# Substitutions in a nanobody against a DUF4387 domain-containing protein

The target, a DUF4387 domain-containing protein from Thermoprotei: MVKLYEVARVIRTKNAGPFKLTIDIFLNDVNSYMKLKSKLSKELIAKLYNIREELIEGIYFVDSVLGVKITIIKDVPSDDLRCTDVYGAQQHGPLIDLELD

The starting nanobody, numbered sequentially along its chain: QVQLQESGGGLVQPGGSLRLSCAASGSISRINIMGWYRQTPGNQRELVATISSGGSTKYADSLKGRFTISRENAENTVYLQMNSLKPEDTAIYYCKYIQFYPRGNMEAYWGQGTQVTVSS

Predicted starting complex, target first:
């Protein structure tokens, strides 16, 4: 059983403006990257983050650098969209422990 | 940025012992994992042992209790005690440091590697 944090070089979650969250993952080796690429889907990410699947804007794979970029639209259903939201800052946990096998 | 300085590798006879050390310096996080991996030509790096800043350890199953990982938190230094060395343990041993940031980021850093050769 191999967890994502054991084979990732970087996992970086950050806000992309007030309404988007980006997650960047760079893997150490091709085998781990191909396993992650075959496993990731909008459905999986939605389950991990407990959000609607349509909030997953995209999953972008860059084979040459063994990298993945995930863009998530923040779910803010009220007029307080401008409030500081720590939601994005707390999203690292679901992916760190993702099992690749 | 984090810099890793490894030492303690070398040539040893079968049955001998070596102690590897790796000192991490720079912007060290409170929550981190340090460890050792090894690599032979033509193969991927494989886990040897890790130890968290809280003291939790993990070992590769195949090492049969011959290796012990420990750390000195005040010096951000990890050690690998390798006993009963076999020719199969010949490899480049890499220090790895995993930094966890409070806001959920992580970064992994690798040392340059130190050669361990077990030969009569």
């Amino acid at each position: 059983m191999v967890k994502l944090y054991e084979v990732a070089r970087v996992i970086r979650t950050k806000n992309a403006g007030p309404f988007k969250l980006t997650i960047d993952i760079f893997l150490n080796d091709v085998n781990s990257y191909m396993k992650l690429k075959s496993k990731l889907s909008k459905e999986l990410i939605a389950k991990l983050y407990n959000i609607r699947e349509e909030l997953i804007e995209g999953i972008y794979f860059v084979d040459s650098v063994l990298g993945v970029k995930i863009t998530i639209i923040k779910d803010v259903p009220s007029d307080d969209l401008r409030c500081t939201d720590v939601y994005g800052a707390q999203q690292h946990g679901p992916l760190i422990d993702l099992e690749l096998d | 940025q984090v810099q890793l300085q490894e030492s303690g590798g070398g040539l040893v006879q079968p049955g001998g012992s070596l102690r590897l050390s790796c000192a991490a310096s720079g912007s060290i996080s409170r929550i981190n994992i340090m460890g050792w991996y090894r690599q032979t030509p033509g193969n991927q790096r494989e886990l040897v042992a890790t130890i968290s800043s809280g003291g939790s350890t993990k070992y590769a199953d195949s090492l049969k209790g011959r290796f012990t990982i420990s750390r000195e938190n005040a010096e951000n230094t990890v050690y690998l005690q390798m006993n009963s060395l076999k020719p199969e343990d010949t490899a480049i041993y890499y220090c790895k440091y995993i930094q966890f940031y409070p806001r959920g980021n992580m970064e992994a850093y690798w040392g340059q590697g130190t050669q361990v050769t077990v030969s009569s």

All the structures and binding outcomes described here were predicted by computation, not measured.

## M106E

We begin in the nanobody's CDR3 with M106E, which the calculation disfavored relative to the starting design, our baseline. M106 had rested against target A8, V10 and I11, with a backbone-to-backbone hydrogen bond to I11. With glutamate there, the nanobody could not be placed reliably. A charge was probably a poor match for such nonpolar neighbors.

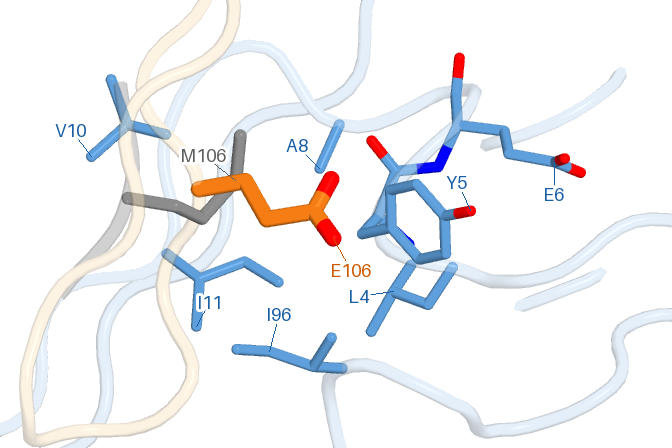
M106E laid onto the baseline pose, with the old side chain in gray, the new one in orange and target residues, including A8, V10 and I11, in blue. Dashes in these pictures mark polar contacts in a single prediction; the text goes by what most predictions agree on, which may be fewer bonds.

## F100Y

F100Y, also in CDR3, was disfavored by the calculation. The phenylalanine had lain against target Y5 and I96, while the variant gave no dependable pose. Tyrosine adds only a hydroxyl, so this spot may have lacked either room or a partner for a polar group.

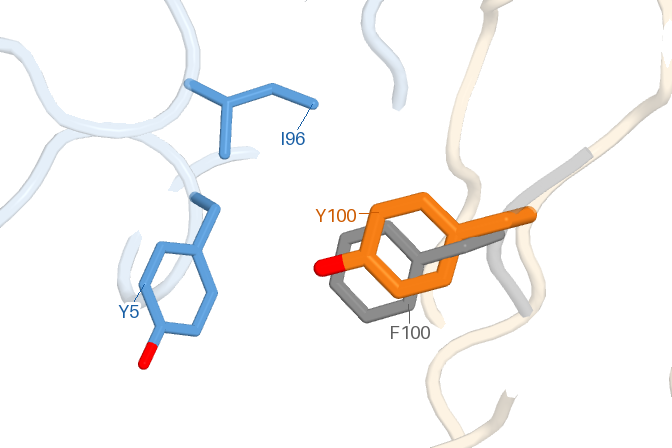
F100Y laid onto the baseline pose, beside target Y5 and I96.

## R103H

The calculation was indifferent to R103H. This CDR3 arginine had made no lasting contact with the target. Histidine settled against target Y87 and the pose shifted, but the new contact brought no net gain, and the baseline stayed.

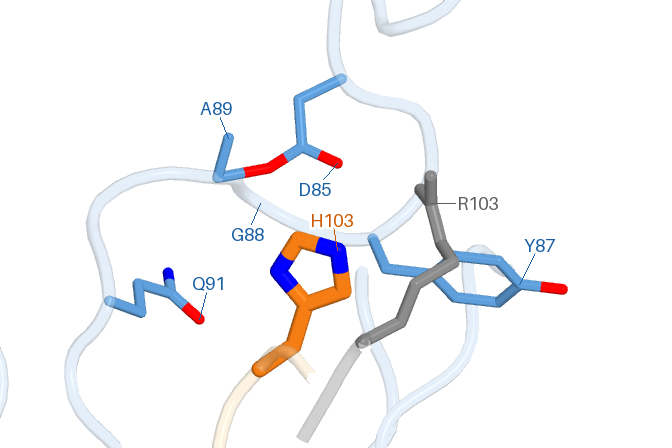
R103H with target D85, Y87 and Q91.

## I98A

Trimming a CDR3 side chain with I98A gave a disfavored variant. Like F100, I98 had leaned on Y5, in a target helix. With alanine, the predicted pose became uncertain, plausibly because a methyl group was too short to cover the aromatic ring.

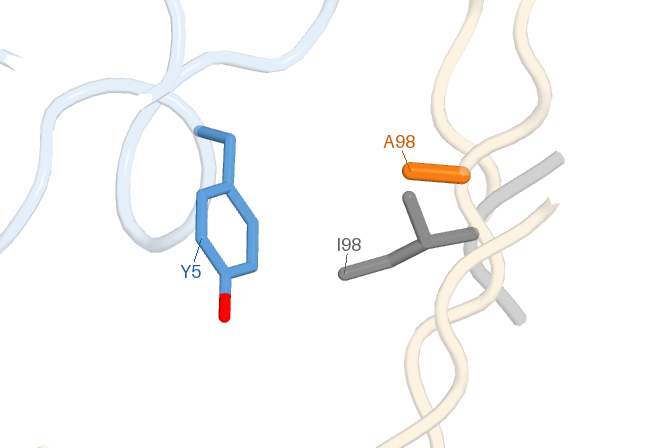
I98A next to target Y5.

## I33L/R103K

Next came I33L in CDR1 with R103K in CDR3, a pair the calculation disfavored. I33 had also touched target Y5, whereas R103 had no regular partner. Both substitutions were conservative, yet no convincing pose emerged. Reshaping the contact with Y5 was a possible cause, though neither substitution was tested alone.

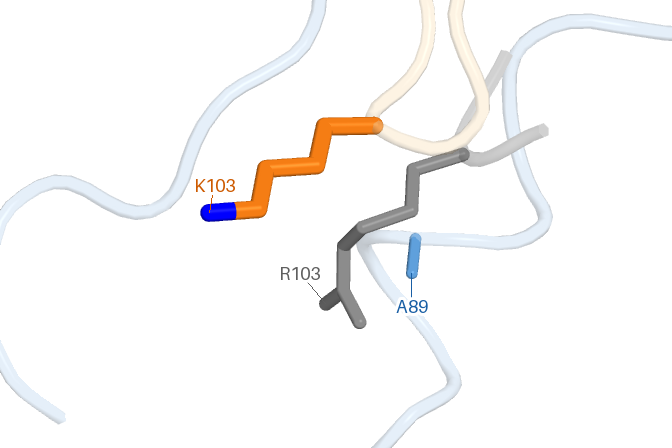
R103K laid onto the baseline pose, near target A89.

## I33S/A108E

I33S/A108E was likewise disfavored. Serine shortened the side chain that had met target Y5. Glutamate added bulk and charge in CDR3, where the backbone of A108 had hydrogen-bonded to that of target R9. The variant had no trustworthy pose, and either substitution could have been responsible.

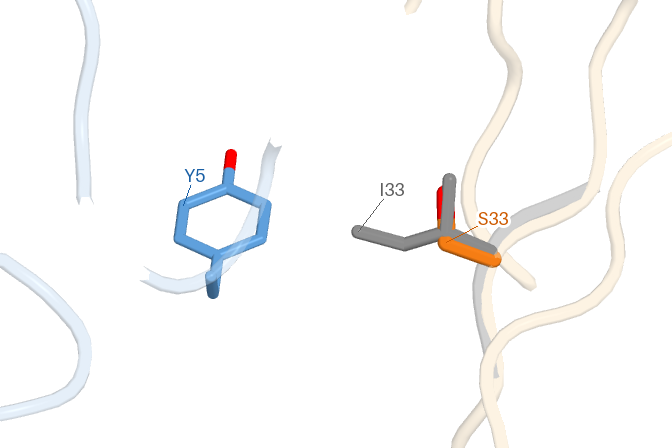
I33S laid onto the baseline pose, beside target Y5.

## A108L

The calculation disfavored A108L too. Leucine has the same backbone groups that alanine used to pair with target R9, yet the model no longer settled on a placement. Strand pairing brings two chains close together, so I would infer that there was little space for a larger side chain.

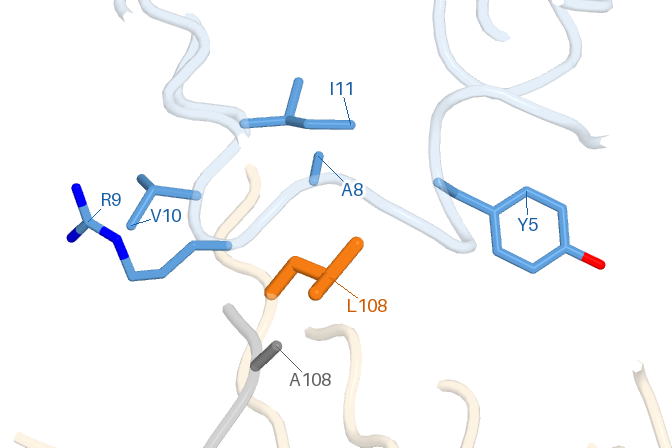
A108L among target Y5, A8, R9 and V10.

## N105K

With N105K, in CDR3, the variant was disfavored. The asparagine had lain along target R12 and hydrogen-bonded to the backbone of T13, but the lysine variant could not be positioned with confidence. A long, positively charged side chain may have been unwelcome beside the target's arginine.

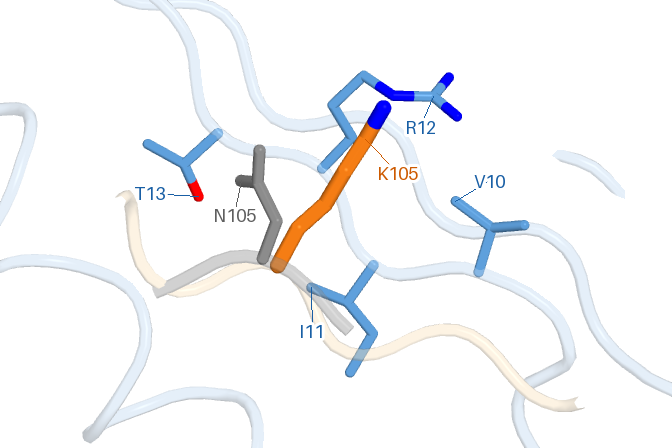
N105K laid onto the baseline pose, along target V10, I11, R12 and T13.

## M106D

Back at position 106, M106D was disfavored by the calculation. As with glutamate, no reliable pose replaced the one in which methionine met target A8, V10 and I11. Aspartate is shorter but just as charged, which supported the idea that this site needed a nonpolar side chain.

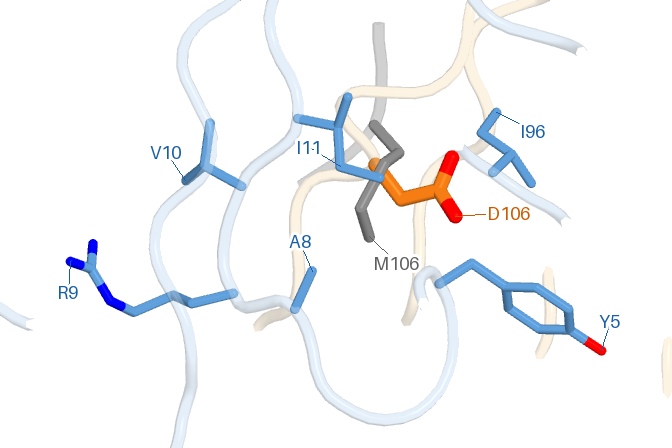
M106D laid onto the baseline pose, near target A8, V10 and I11.

## I33W

The calculation disfavored the single substitution I33W. Tryptophan might in principle have stacked on target Y5, where isoleucine had been, but the pose was left unresolved. Smaller, similar-sized and larger replacements had now all appeared in disfavored variants. That suggested a need for isoleucine's shape, although only tryptophan was tested alone.

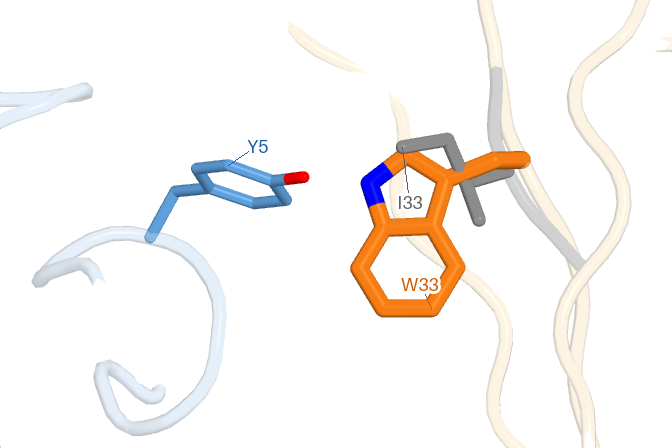
I33W laid onto the baseline pose, beside target Y5.

## M106Y

M106Y also came out disfavored, without a credible pose. Tyrosine carries no charge, so charge alone could not explain the results at this position. Methionine's slim, flexible, nonpolar chain probably fitted against target A8, V10 and I11 in a way that neither an acid nor a rigid ring could.

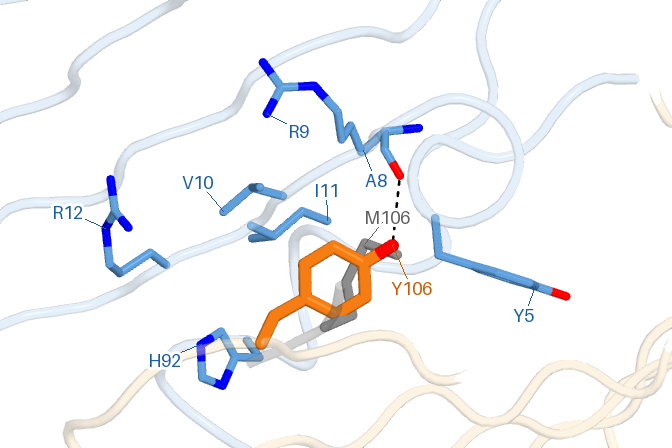
M106Y surrounded by target Y5, A8, V10, I11 and H92.

## E107Y

One residue along CDR3, E107Y was favored by the calculation and became the baseline. The glutamate had formed a salt bridge with target R12. Tyrosine gave that up and lay against target V10, and the pose shifted. Exposed salt bridges compete with water, so covering a nonpolar side chain on the target's strand may have been worth more, though the shift itself could also have contributed.

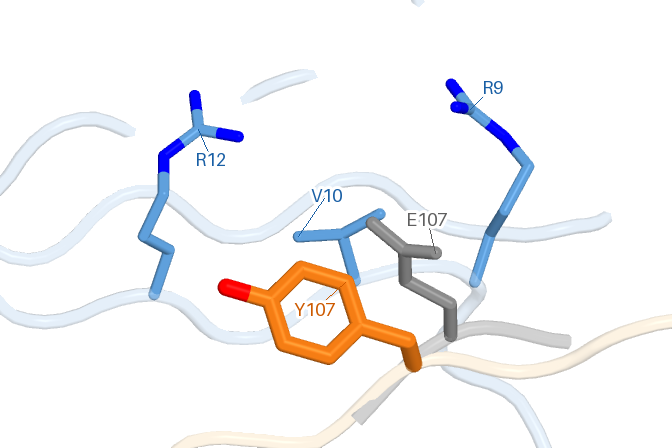
E107Y beside target R9, V10 and R12.

## G104F

On that baseline, the calculation disfavored G104F. This CDR3 glycine had only grazed target I11, H92, G93 and I96. Phenylalanine pressed against target C83, H92, G93, P94 and I96, but the nanobody's M106 lost its own contact with I96. Notice that added contact did not make a better design. The ring may have crowded out the methionine, or the loop may have needed glycine's flexibility.

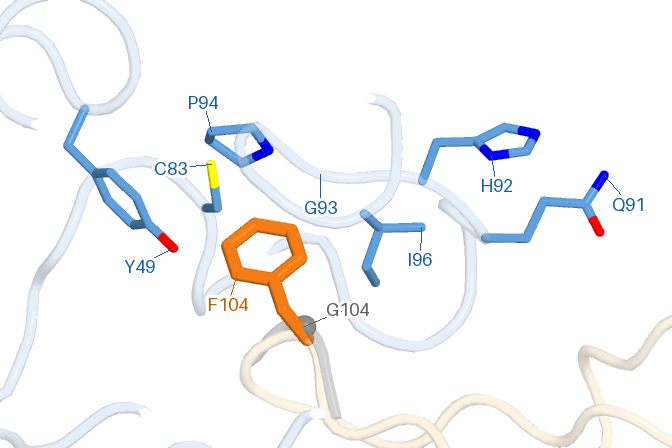
G104F among target C83, H92, G93, P94 and I96.

## I31D/N105S

I31D/N105S was favored, and both substitutions were carried forward. In CDR1, I31 had touched target Q91, whereas aspartate sat against target H92 and hydrogen-bonded to it, as a carboxylate readily does with histidine. In CDR3, serine kept the hydrogen bond to the target's T13 backbone but dropped asparagine's contact with R12. The nanobody's F100 also gained a contact with H92. A firmer hold on that histidine was a plausible explanation, but the credit could not be divided between the substitutions.

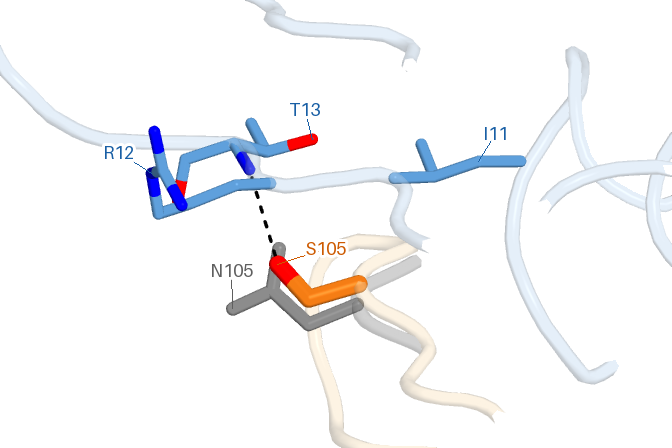
N105S alongside target I11, R12 and T13.

## K96Y/I98M

The calculation strongly disfavored K96Y/I98M, both in CDR3. K96 had donated a hydrogen bond to the backbone of target E6, and I98 had rested on neighboring Y5. Tyrosine removed the flexible, charged donor, methionine replaced a branched side chain, and no clear pose remained. Both altered the approach to the same target helix, and their effects could not be separated.

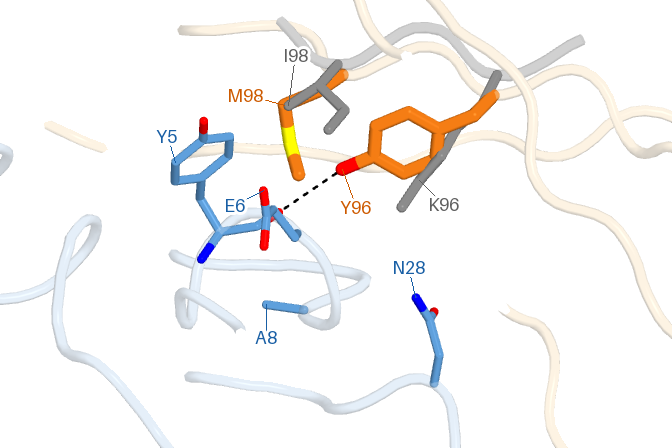
K96Y/I98M near target Y5, E6, A8 and N28.

## R103E

R103E was neither favored nor disfavored, so arginine stayed. In this baseline, R103 used its backbone to hydrogen-bond to target T13. Glutamate instead lay against target R82. That even a charge reversal made so little difference suggested that the side chain here was not critical.

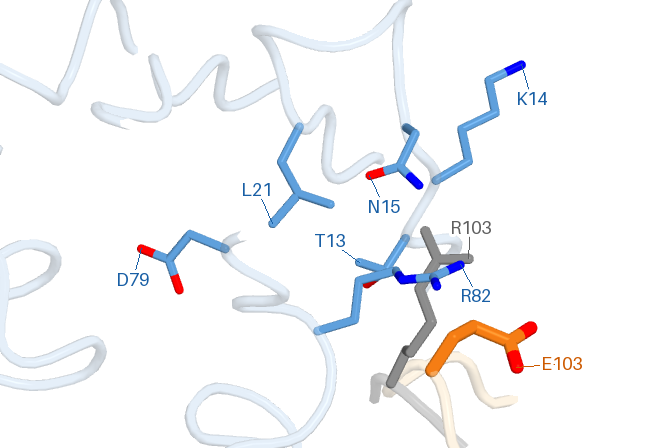
R103E with target T13, N15, D79 and R82.

## K58R/R103N

For K58R/R103N, the calculation showed no real preference, and neither substitution was kept. In CDR2, arginine preserved lysine's salt bridge with target E6 and added a hydrogen bond to the backbone of target M1. At position 103, asparagine hydrogen-bonded to the backbone of target T13, the residue that R103 had reached through its own backbone. The pair seemed to offer another way of doing much the same job.

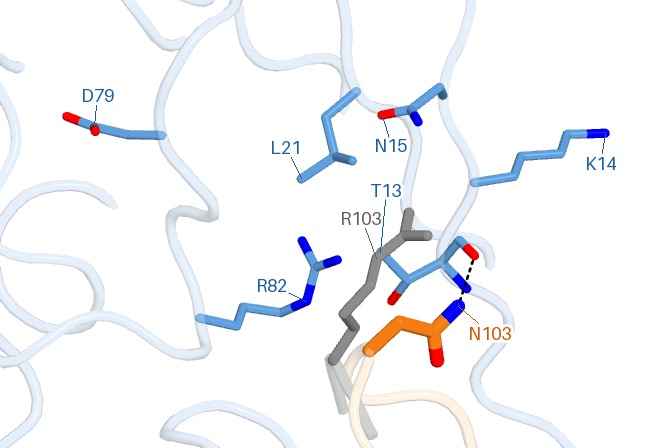
R103N with target T13, K14, N15 and L21.

## A108Y

A108Y was heavily disfavored by the calculation. Alanine in this baseline both paired with the backbone of target R9 and nestled against that residue. With tyrosine, the model found no placement it could support. Together with leucine and, less directly, glutamate, this pointed to a position too tight for a large side chain.

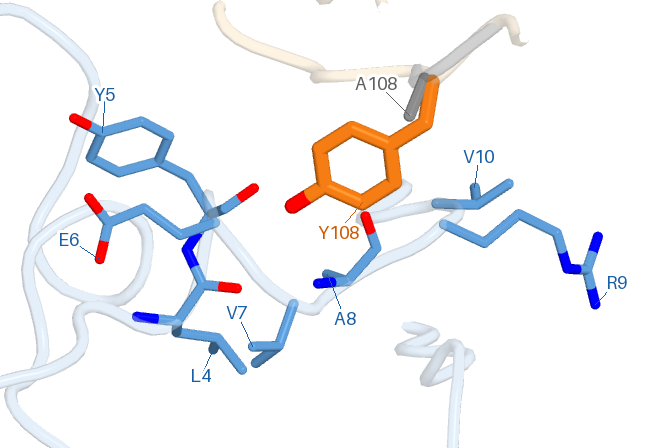
A108Y laid onto the baseline pose, near target Y5, A8, R9 and V10.

## Y101L

The calculation favored Y101L, which became the baseline. Neither tyrosine nor leucine at this CDR3 position touched the target consistently, although the nanobody's R103 now also rested against target T13. Leucine may have let the loop settle differently, but the contacts did not really explain the gain.

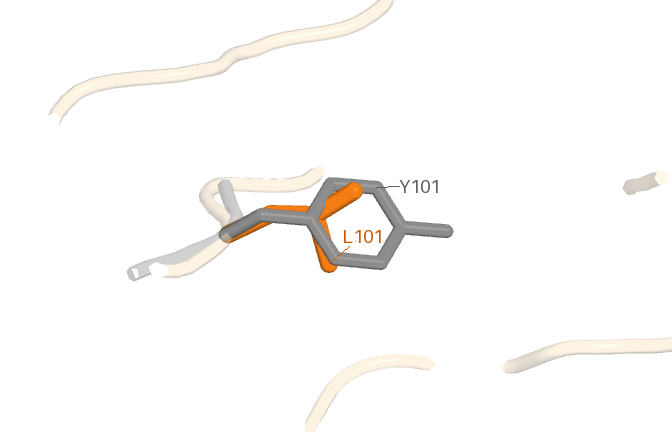
Y101L, with no target residue near enough to be drawn.

## I31D/Y101L/N105S/E107Y together

The best design overall carried I31D/Y101L/N105S/E107Y. The calculation strongly favored it over the starting nanobody, although confidence in its predicted interface was only moderate.

Its sequence: QVQLQESGGGLVQPGGSLRLSCAASGSISRDNIMGWYRQTPGNQRELVATISSGGSTKYADSLKGRFTISRENAENTVYLQMNSLKPEDTAIYYCKYIQFLPRGSMYAYWGQGTQVTVSS

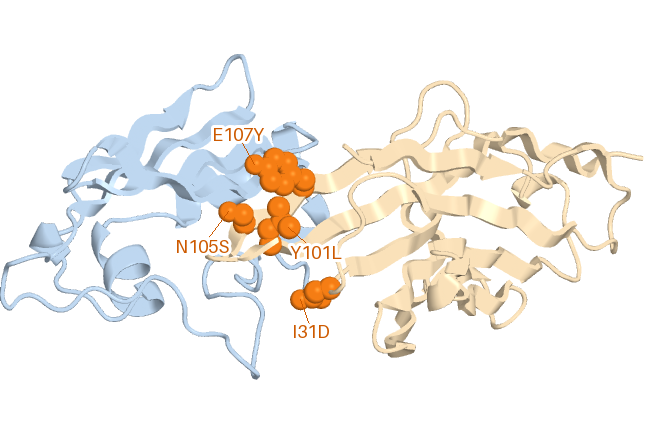
The whole final complex, with the target in pale blue, the nanobody in pale orange and the side chains that differ from the start as orange spheres.

## What this target wants from a binder

So what did the predictions favor? First, a CDR3 that ran along the target strand from R9 to T13, with the backbones of binder M106 and A108 paired to target I11 and R9. Position 106 did best with flexible, nonpolar methionine, which finally touched target Y5, A8, I11 and I96, and position 108 with small alanine. At 107, tyrosine, ultimately covering target V10 and R12, was preferred to a salt-bridging glutamate. At 105, a short polar residue reached the target's T13 backbone.

Second, they favored closely fitted nonpolar side chains around target Y5, supplied by binder I33, I98 and F100. Polar contacts flanked this cluster. Binder K58 formed a salt bridge with target E6, K96 hydrogen-bonded to the E6 backbone, and D31 to target H92, though none of these positions was tested alone. Binder position 103 tolerated varied side chains, and leucine was preferred to tyrosine at 101 without a steady contact of its own.

Finally, the predictions argued against acids or tyrosine at binder position 106, bulk at 33, 104 or 108, lysine at 105, trimming I98 and adding a hydroxyl to F100. The favored variants left the side chains around target Y5 intact and made their gains at the edges of that core.